The target is a response regulator transcription factor from a Paceibacterota bacterium: MKKIMIIEDDKELQEMYKINFELAGYKVFQEMDGLEGISTIVDKKPDVILLDINMPNMDGFEFLKVMKNNTSINIPVIVCSDMSDKKTYDKSIEAGAISFLLKVDYSGKELVEKVDRIIKGIDL

The starting binder is a nanobody, numbered sequentially along its chain: QVQLVESGGGLVQAGGSLRLSCAASGSVSRVRLYGWYRQAPGKERELVAAIVVSLGTPYYADSVKGRFTISRDNAKNTVYLQMNSLKPEDTAVYYCAAIDSLTDEEYWGQGTQVTVSS

All structures here, and all verdicts on whether binding rises, falls or holds, are computed rather than measured.

Is the binder improved by serine in place of Arg32, arginine in place of Ser54 and glycine in place of Ser101? Arg32 forms a salt bridge with target Glu36, hydrogen-bonds to Ser39 and touches Thr40. Binder Ser54 rests on target Val42, and Ser101 grazes target Asp43.

Result: It appears so; predicted binding improves, and this mutant becomes the parent. Ser32 hydrogen-bonds to the backbone of target Ser39. Binder Arg54 and Asp104 form salt bridges with target Asp43 and Lys44, respectively. These may outweigh the bridges lost with target Glu36 and Glu62, though no single replacement can be credited.

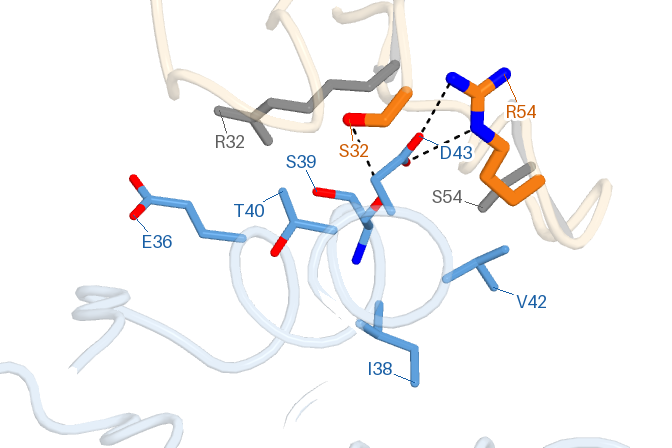
Serine in place of Arg32 and arginine in place of Ser54 near target Glu36, Ser39, Val42 and Asp43, with old side chains gray, new ones orange and target residues blue. Only one of the repeated predictions is pictured each time, with dashes for its possible hydrogen bonds; only those that persist from model to model count as bonds in the text.

Would phenylalanine in place of Leu33 and leucine in place of Tyr59 be a gain or a loss? Leu33 lies against target Leu35 and Ser39. Tyr59 covers target Leu35, Asn57 and Met58 and hydrogen-bonds to the Asn57 backbone.

Result: A large predicted loss, so the parent stays. The mutant cannot be placed reliably on the target, perhaps because both replacements disturb the fit around target Leu35.

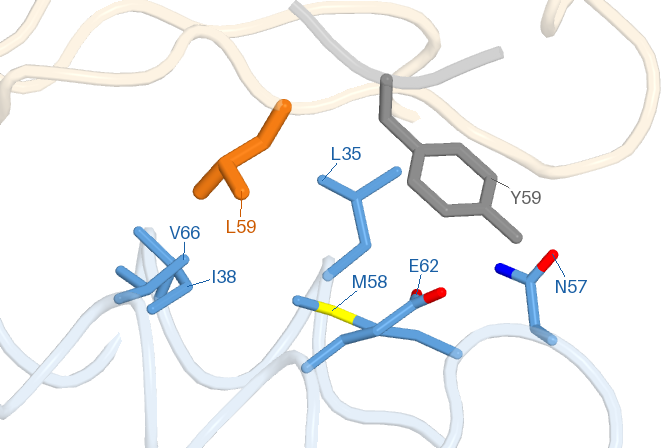
Leucine in place of Tyr59, near target Leu35, Asn57 and Met58.

How does binding shift, if at all, with threonine in place of Ser32, tryptophan in place of Leu33 and threonine in place of Gly101? Ser32 bonds to target Ser39, Leu33 meets target Leu35 and Ser39, and Gly101 skims target Thr40, Asp43 and Lys44.

Result: Predicted binding shifts sharply downward, and the parent is kept. Trp33 retains leucine's partners and Thr101 reaches target Glu36, Ser39 and Thr40, but Thr32 lacks serine's hydrogen bond and binder Asp104 loses its salt bridge. The added bulk may push the loops out of position.

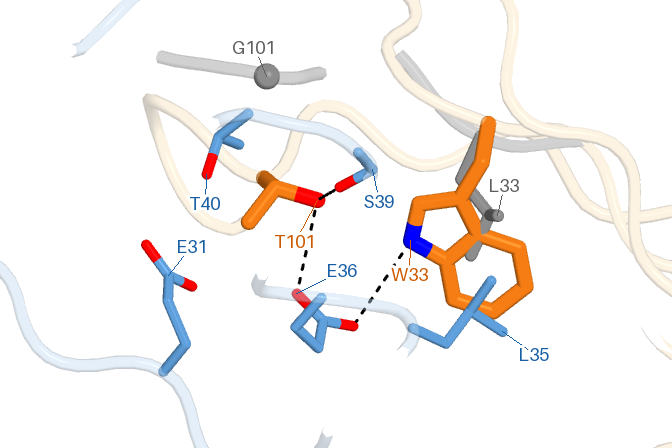
Threonine in place of Gly101 and tryptophan in place of Leu33 near target Leu35, Ser39 and Thr40, with the parent overlaid on the mutant's pose.

Is binding preserved with aspartate in place of Gly56 and alanine in place of Thr57? Neither of these CDR2 residues touches the target steadily in the parent.

Result: Preserved and improved, by prediction, making this the new parent. The new residues also lack steady contacts, although binder Leu47 now meets target Leu35. The contacts do not clearly explain the gain.

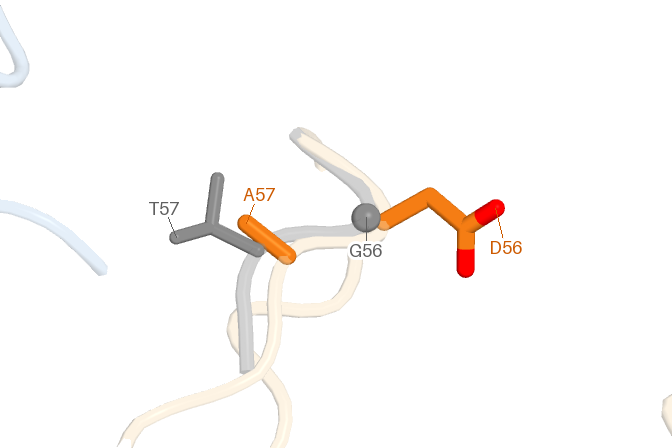
Aspartate in place of Gly56 and alanine in place of Thr57, with no target residue near enough to draw.

I'm considering ordering the mutant with threonine in place of Leu33, asparagine in place of Leu55 and phenylalanine in place of Gly101. Leu33 contacts target Leu35 and Ser39, Leu55 nestles against target Ile38, Asn70 and Ile73, and Gly101 makes only glancing contact. Should it bind better or worse than the parent?

Result: Much worse, by prediction, and it is set aside. No dependable pose emerges. Trading two interface leucines for polar residues plausibly removes needed hydrophobic packing.

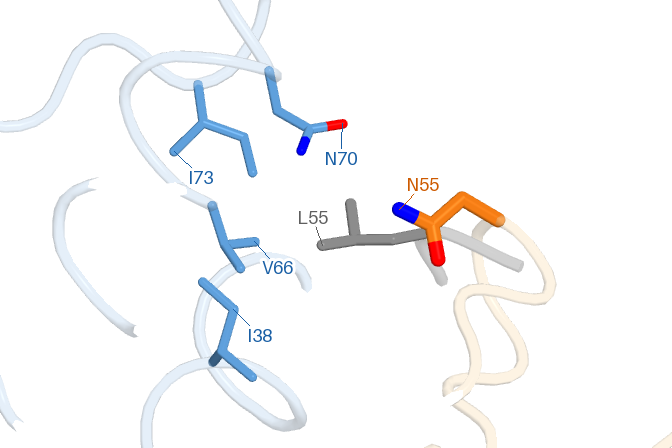
Asparagine in place of Leu55, laid onto the parent's pose near target Ile38, Asn70 and Ile73.

Is the binder improved by serine in place of Tyr59, alanine in place of Gly101 and lysine in place of Asp104? Tyr59 covers target Leu35, Asn57 and Met58, and Gly101 hardly reaches the target. Asp104 pairs with target Lys44 but sits near the like-charged target Glu31.

Result: It appears not; predicted binding worsens greatly, and the parent stands. Without a trustworthy pose, the cause is uncertain, but serine lacks the aromatic ring and lysine could repel target Lys44.

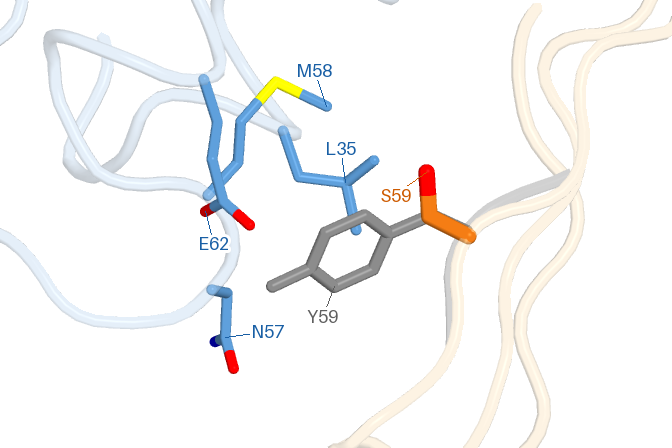
Serine in place of Tyr59, laid onto the parent's pose near target Leu35, Asn57 and Met58.

Would asparagine in place of Leu55, glycine in place of Leu102 and asparagine in place of Asp104 be a gain or a loss? Leu55 touches target Ile38, Asn70 and Ile73, Leu102 leans on target Asp43, and Asp104 pairs with target Lys44.

Result: A heavy predicted loss, leaving the parent unchanged. The binder docks differently, with Asn104 hydrogen-bonding to target Lys65 and Lys91 while Asn55 and Gly102 scarcely make contact. Removing a hydrophobic anchor and a charge pair together may undo the original placement.

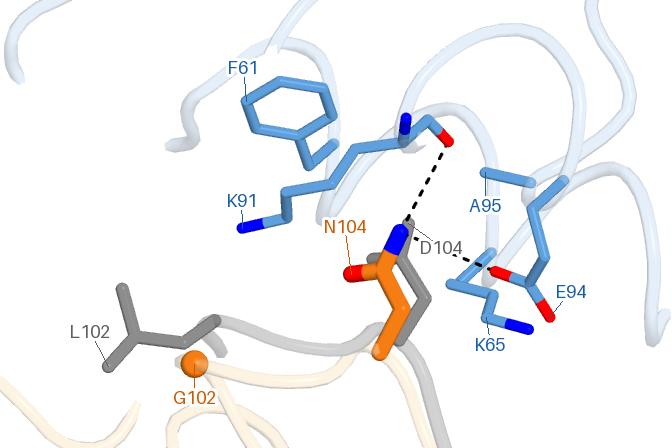
Asparagine in place of Asp104 and glycine in place of Leu102 near target Lys65 and Lys91, with the parent overlaid on the mutant's pose.

How does binding shift with leucine in place of Pro58, asparagine in place of Ile99 and glutamine in place of Glu106? Pro58 has no steady contact, Ile99 brushes target Glu36, and Glu106 holds a negative charge near that same glutamate.

Result: Predicted binding shifts upward, and this mutant takes over as parent. Leu58 grazes target Met58, while Asn99 and Gln106 make no steady contact. Binder Leu55 gains target Ile41, Ala57 meets target Val66, and Tyr59 moves its hydrogen bond from target Met58 to Asn57. Reduced repulsion and a resettled CDR2 could both contribute.

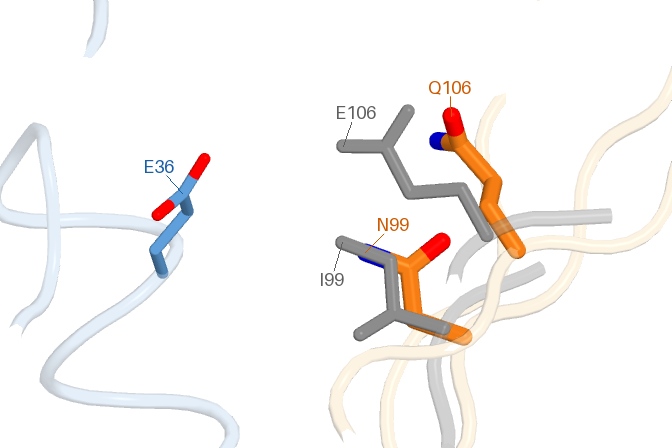
Glutamine in place of Glu106 and asparagine in place of Ile99, near target Glu36.

Is binding preserved with valine in place of Leu33 and phenylalanine in place of both Arg54 and Leu55? Leu33 meets target Leu35 and Ser39, and Arg54 touches target Val42 and pairs with Asp43. Leu55 sits among target Ile38, Ile41, Val42, Asn70 and Ile73.

Result: No, it is predicted to be much reduced, so the parent remains. Val33 keeps the same partners, but Phe54 cannot form the salt bridge, Phe55 misses target Ile41, and binder Tyr59 leaves target Leu35. Hydrophobicity alone seems a poor substitute for matching shape and charge.

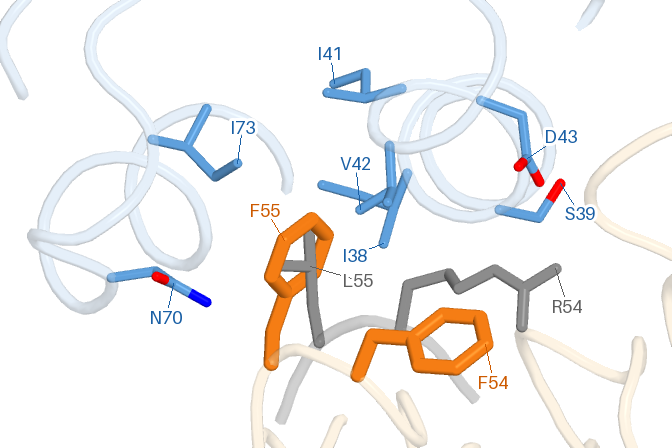
Phenylalanine in place of Arg54 and Leu55, near target Ile38, Ile41, Val42 and Asp43.

Suppose I order glycine in place of Asp56, threonine in place of Leu58 and tyrosine in place of Leu102. The Asp56 backbone now hydrogen-bonds to target Asn70, Leu58 brushes target Met58, and Leu102 skims target Asp43 and Lys44. Should I expect better or worse binding?

Result: Worse; predicted binding drops steeply, and nothing is carried forward. Tyr102 stays peripheral, while the hydrogen bonds to target Asn70, Ser39 and Asn57 disappear. Glycine could make the same backbone bond as aspartate, so the effect is probably indirect, perhaps through loop shape.

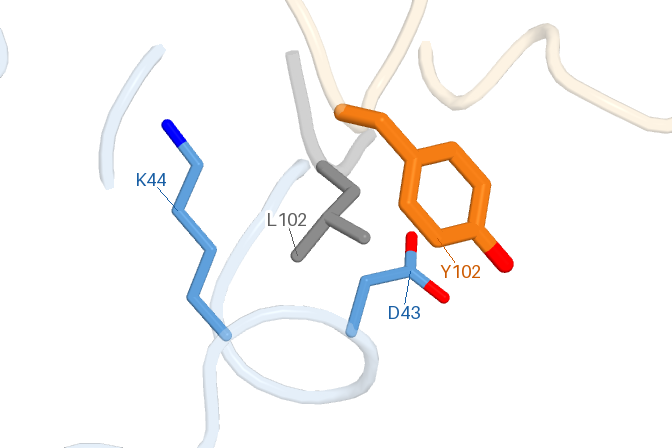
Tyrosine in place of Leu102, near target Asp43 and Lys44.

Is the binder improved by asparagine in place of Ser32, phenylalanine in place of Arg54 and alanine in place of Leu55? Ser32 bonds to target Ser39, Arg54 pairs with target Asp43, and Leu55 covers the patch around target Ile38 and Ile73.

Result: It appears not; computed binding is far weaker, and the parent holds. Asn32 keeps the hydrogen bond and adds one to target Asp43, but the salt bridge there is gone and Ala55 only grazes target Val66 and Asn70. The new bond probably cannot repay those losses.

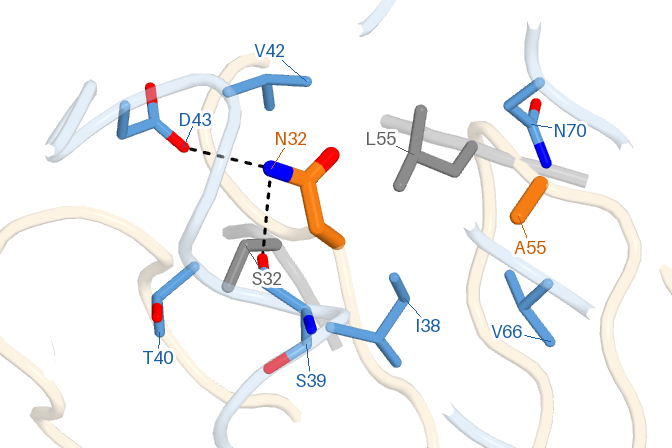
Alanine in place of Leu55 and asparagine in place of Ser32, near target Ile38, Ser39, Asp43 and Asn70.

Would glutamate in place of both Leu55 and Gly101 be a gain or a loss? Leu55 occupies the target's isoleucine-rich patch, and Gly101 lightly touches target Thr40, Asp43 and Lys44.

Result: A large predicted loss, with no credible pose, so the parent stays. Glu55 would put a charge against a hydrophobic surface, and Glu101 would add bulk and negative charge near target Asp43. Either could be responsible.

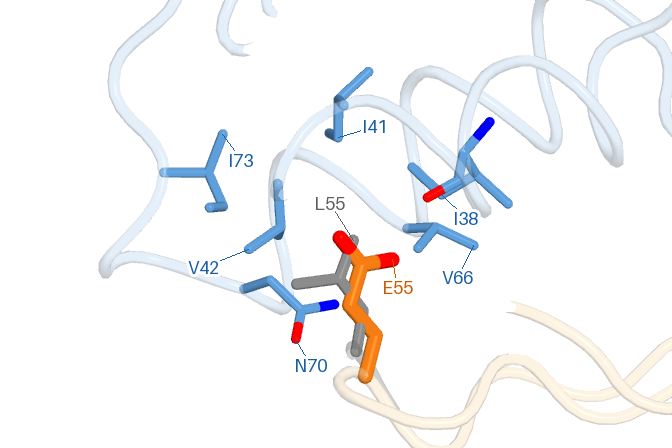
Glutamate in place of Leu55, laid onto the parent's pose near target Ile38, Ile41, Val42 and Ile73.

Can you tell me how binding shifts with tryptophan in place of Leu55, alanine in place of Leu58 and glutamate in place of Tyr59? Leu55 fills that same patch, Leu58 grazes target Met58, and Tyr59 rests on target Leu35 and hydrogen-bonds to target Asn57.

Result: Predicted binding shifts far downward, and the mutant is dropped. Its placement is too uncertain to assign contacts. Tryptophan may be too large for the patch, and glutamate lacks tyrosine's broad packing face.

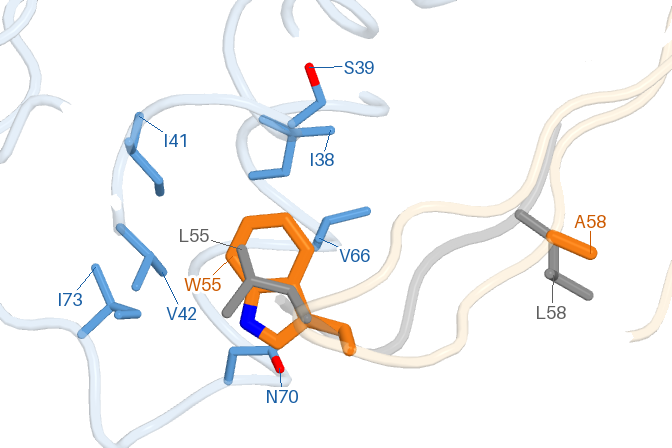
Tryptophan in place of Leu55 and alanine in place of Leu58, laid onto the parent's pose with target Ile38, Val42, Val66 and Ile73.

Is binding preserved with asparagine in place of Leu33, phenylalanine in place of Ala50 and tyrosine in place of Leu102? Leu33 and Ala50 both press against target Leu35, while Leu102 just reaches target Asp43 and Lys44.

Result: No, it is expected to fall greatly, and the parent is retained. No reliable complex emerges. A polar amide and a bulky ring may together spoil the fit around target Leu35.

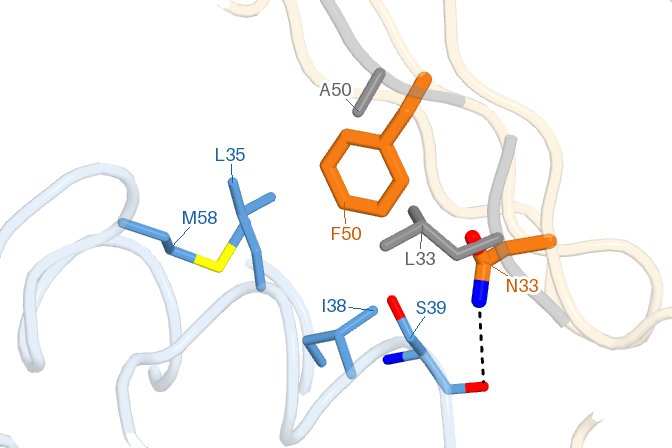
Asparagine in place of Leu33 and phenylalanine in place of Ala50, near target Leu35, Ile38 and Ser39.

I'm weighing a mutant with glutamate in place of Leu33, asparagine in place of Leu102 and glutamate in place of Asp104. Leu33 meets target Leu35 and Ser39, Leu102 skims target Asp43 and Lys44, and Asp104 pairs with that lysine. Should it bind better or worse than the parent?

Result: Far worse, by prediction, so it is not kept. Glu33 and Asn102 add hydrogen bonds to target Ser39 and Lys44, respectively. Glu104 keeps the salt bridge but now approaches target Glu36 as well as Glu31. That repulsion, and a charge against target Leu35, may outweigh the new bonds.

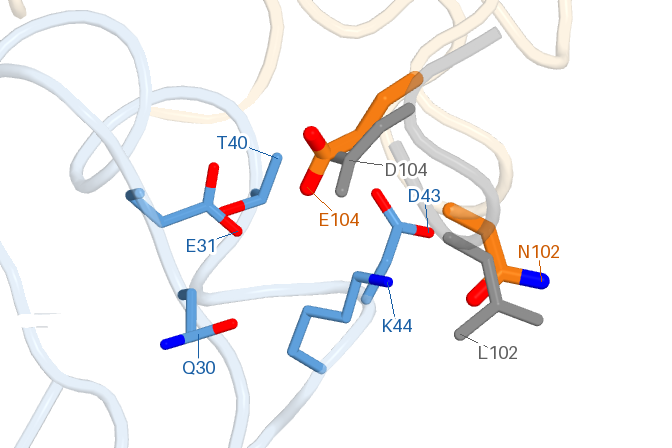
Glutamate in place of Asp104 and asparagine in place of Leu102, near target Glu31, Asp43 and Lys44.

Is the binder improved by arginine in place of Leu33 and serine in place of both Arg54 and Gly101? Leu33 lies on target Leu35 and Ser39, Arg54 pairs with target Asp43, and Gly101 brushes that aspartate.

Result: It appears not; predicted binding worsens greatly, and the parent stands. Arg33 hydrogen-bonds to target Ser39 and Ser101 to target Asp43, but the binder loses the salt bridge from position 54 and the hydrogen bond from Ser32. Burying a charge beside target Leu35 is probably costly too.

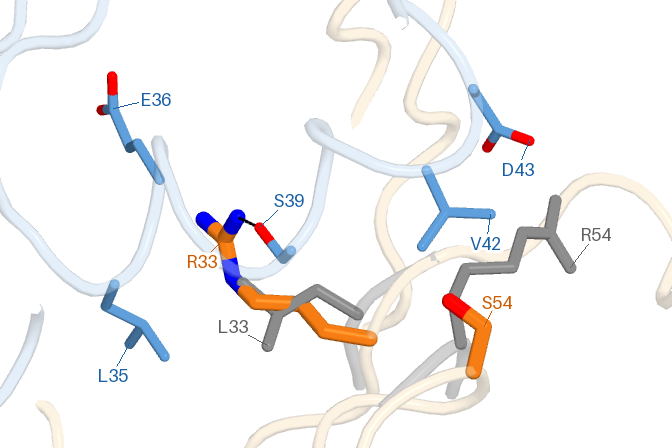
Arginine in place of Leu33 and serine in place of Arg54, near target Leu35, Ser39, Val42 and Asp43.

The best design overall carries Ser32, Arg54, Asp56, Ala57, Leu58, Asn99, Gly101 and Gln106. It has a confidently modelled interface and is predicted to bind far better than the start: QVQLVESGGGLVQAGGSLRLSCAASGSVSRVSLYGWYRQAPGKERELVAAIVVRLDALYYADSVKGRFTISRDNAKNTVYLQMNSLKPEDTAVYYCAANDGLTDEQYWGQGTQVTVSS

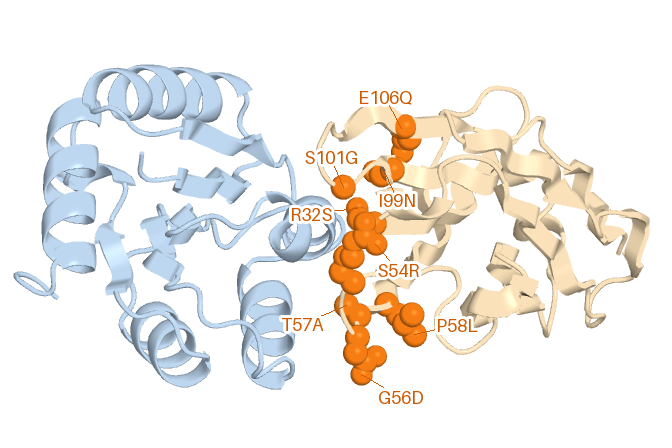
The whole complex, with the target pale blue, the binder pale orange and side chains that differ from the start as orange spheres.

What does this target want from a binder? Replacements always came in groups, so the preference at any one position is an inference. The predictions favor a closely fitted hydrophobic center. Binder Leu33, a small Ala50 and aromatic Tyr59 gather around target Leu35, and binder Leu55 lies against target Ile38, Ile41, Val42 and Ile73.

Around that center they favor matched polar contacts: Ser32 with the backbone of target Ser39, positive Arg54 with target Asp43, negative Asp104 with target Lys44, and the Asp56 backbone with target Asn70. They also lean toward glycine at binder position 101 and a neutral residue at 106, near target Glu36.

The predictions argue against changing the size or polarity of binder Leu33, Leu55 or Tyr59, since every mutant that altered any of them fared far worse. They also disfavor giving up packing or salt bridges in exchange for extra hydrogen bonds.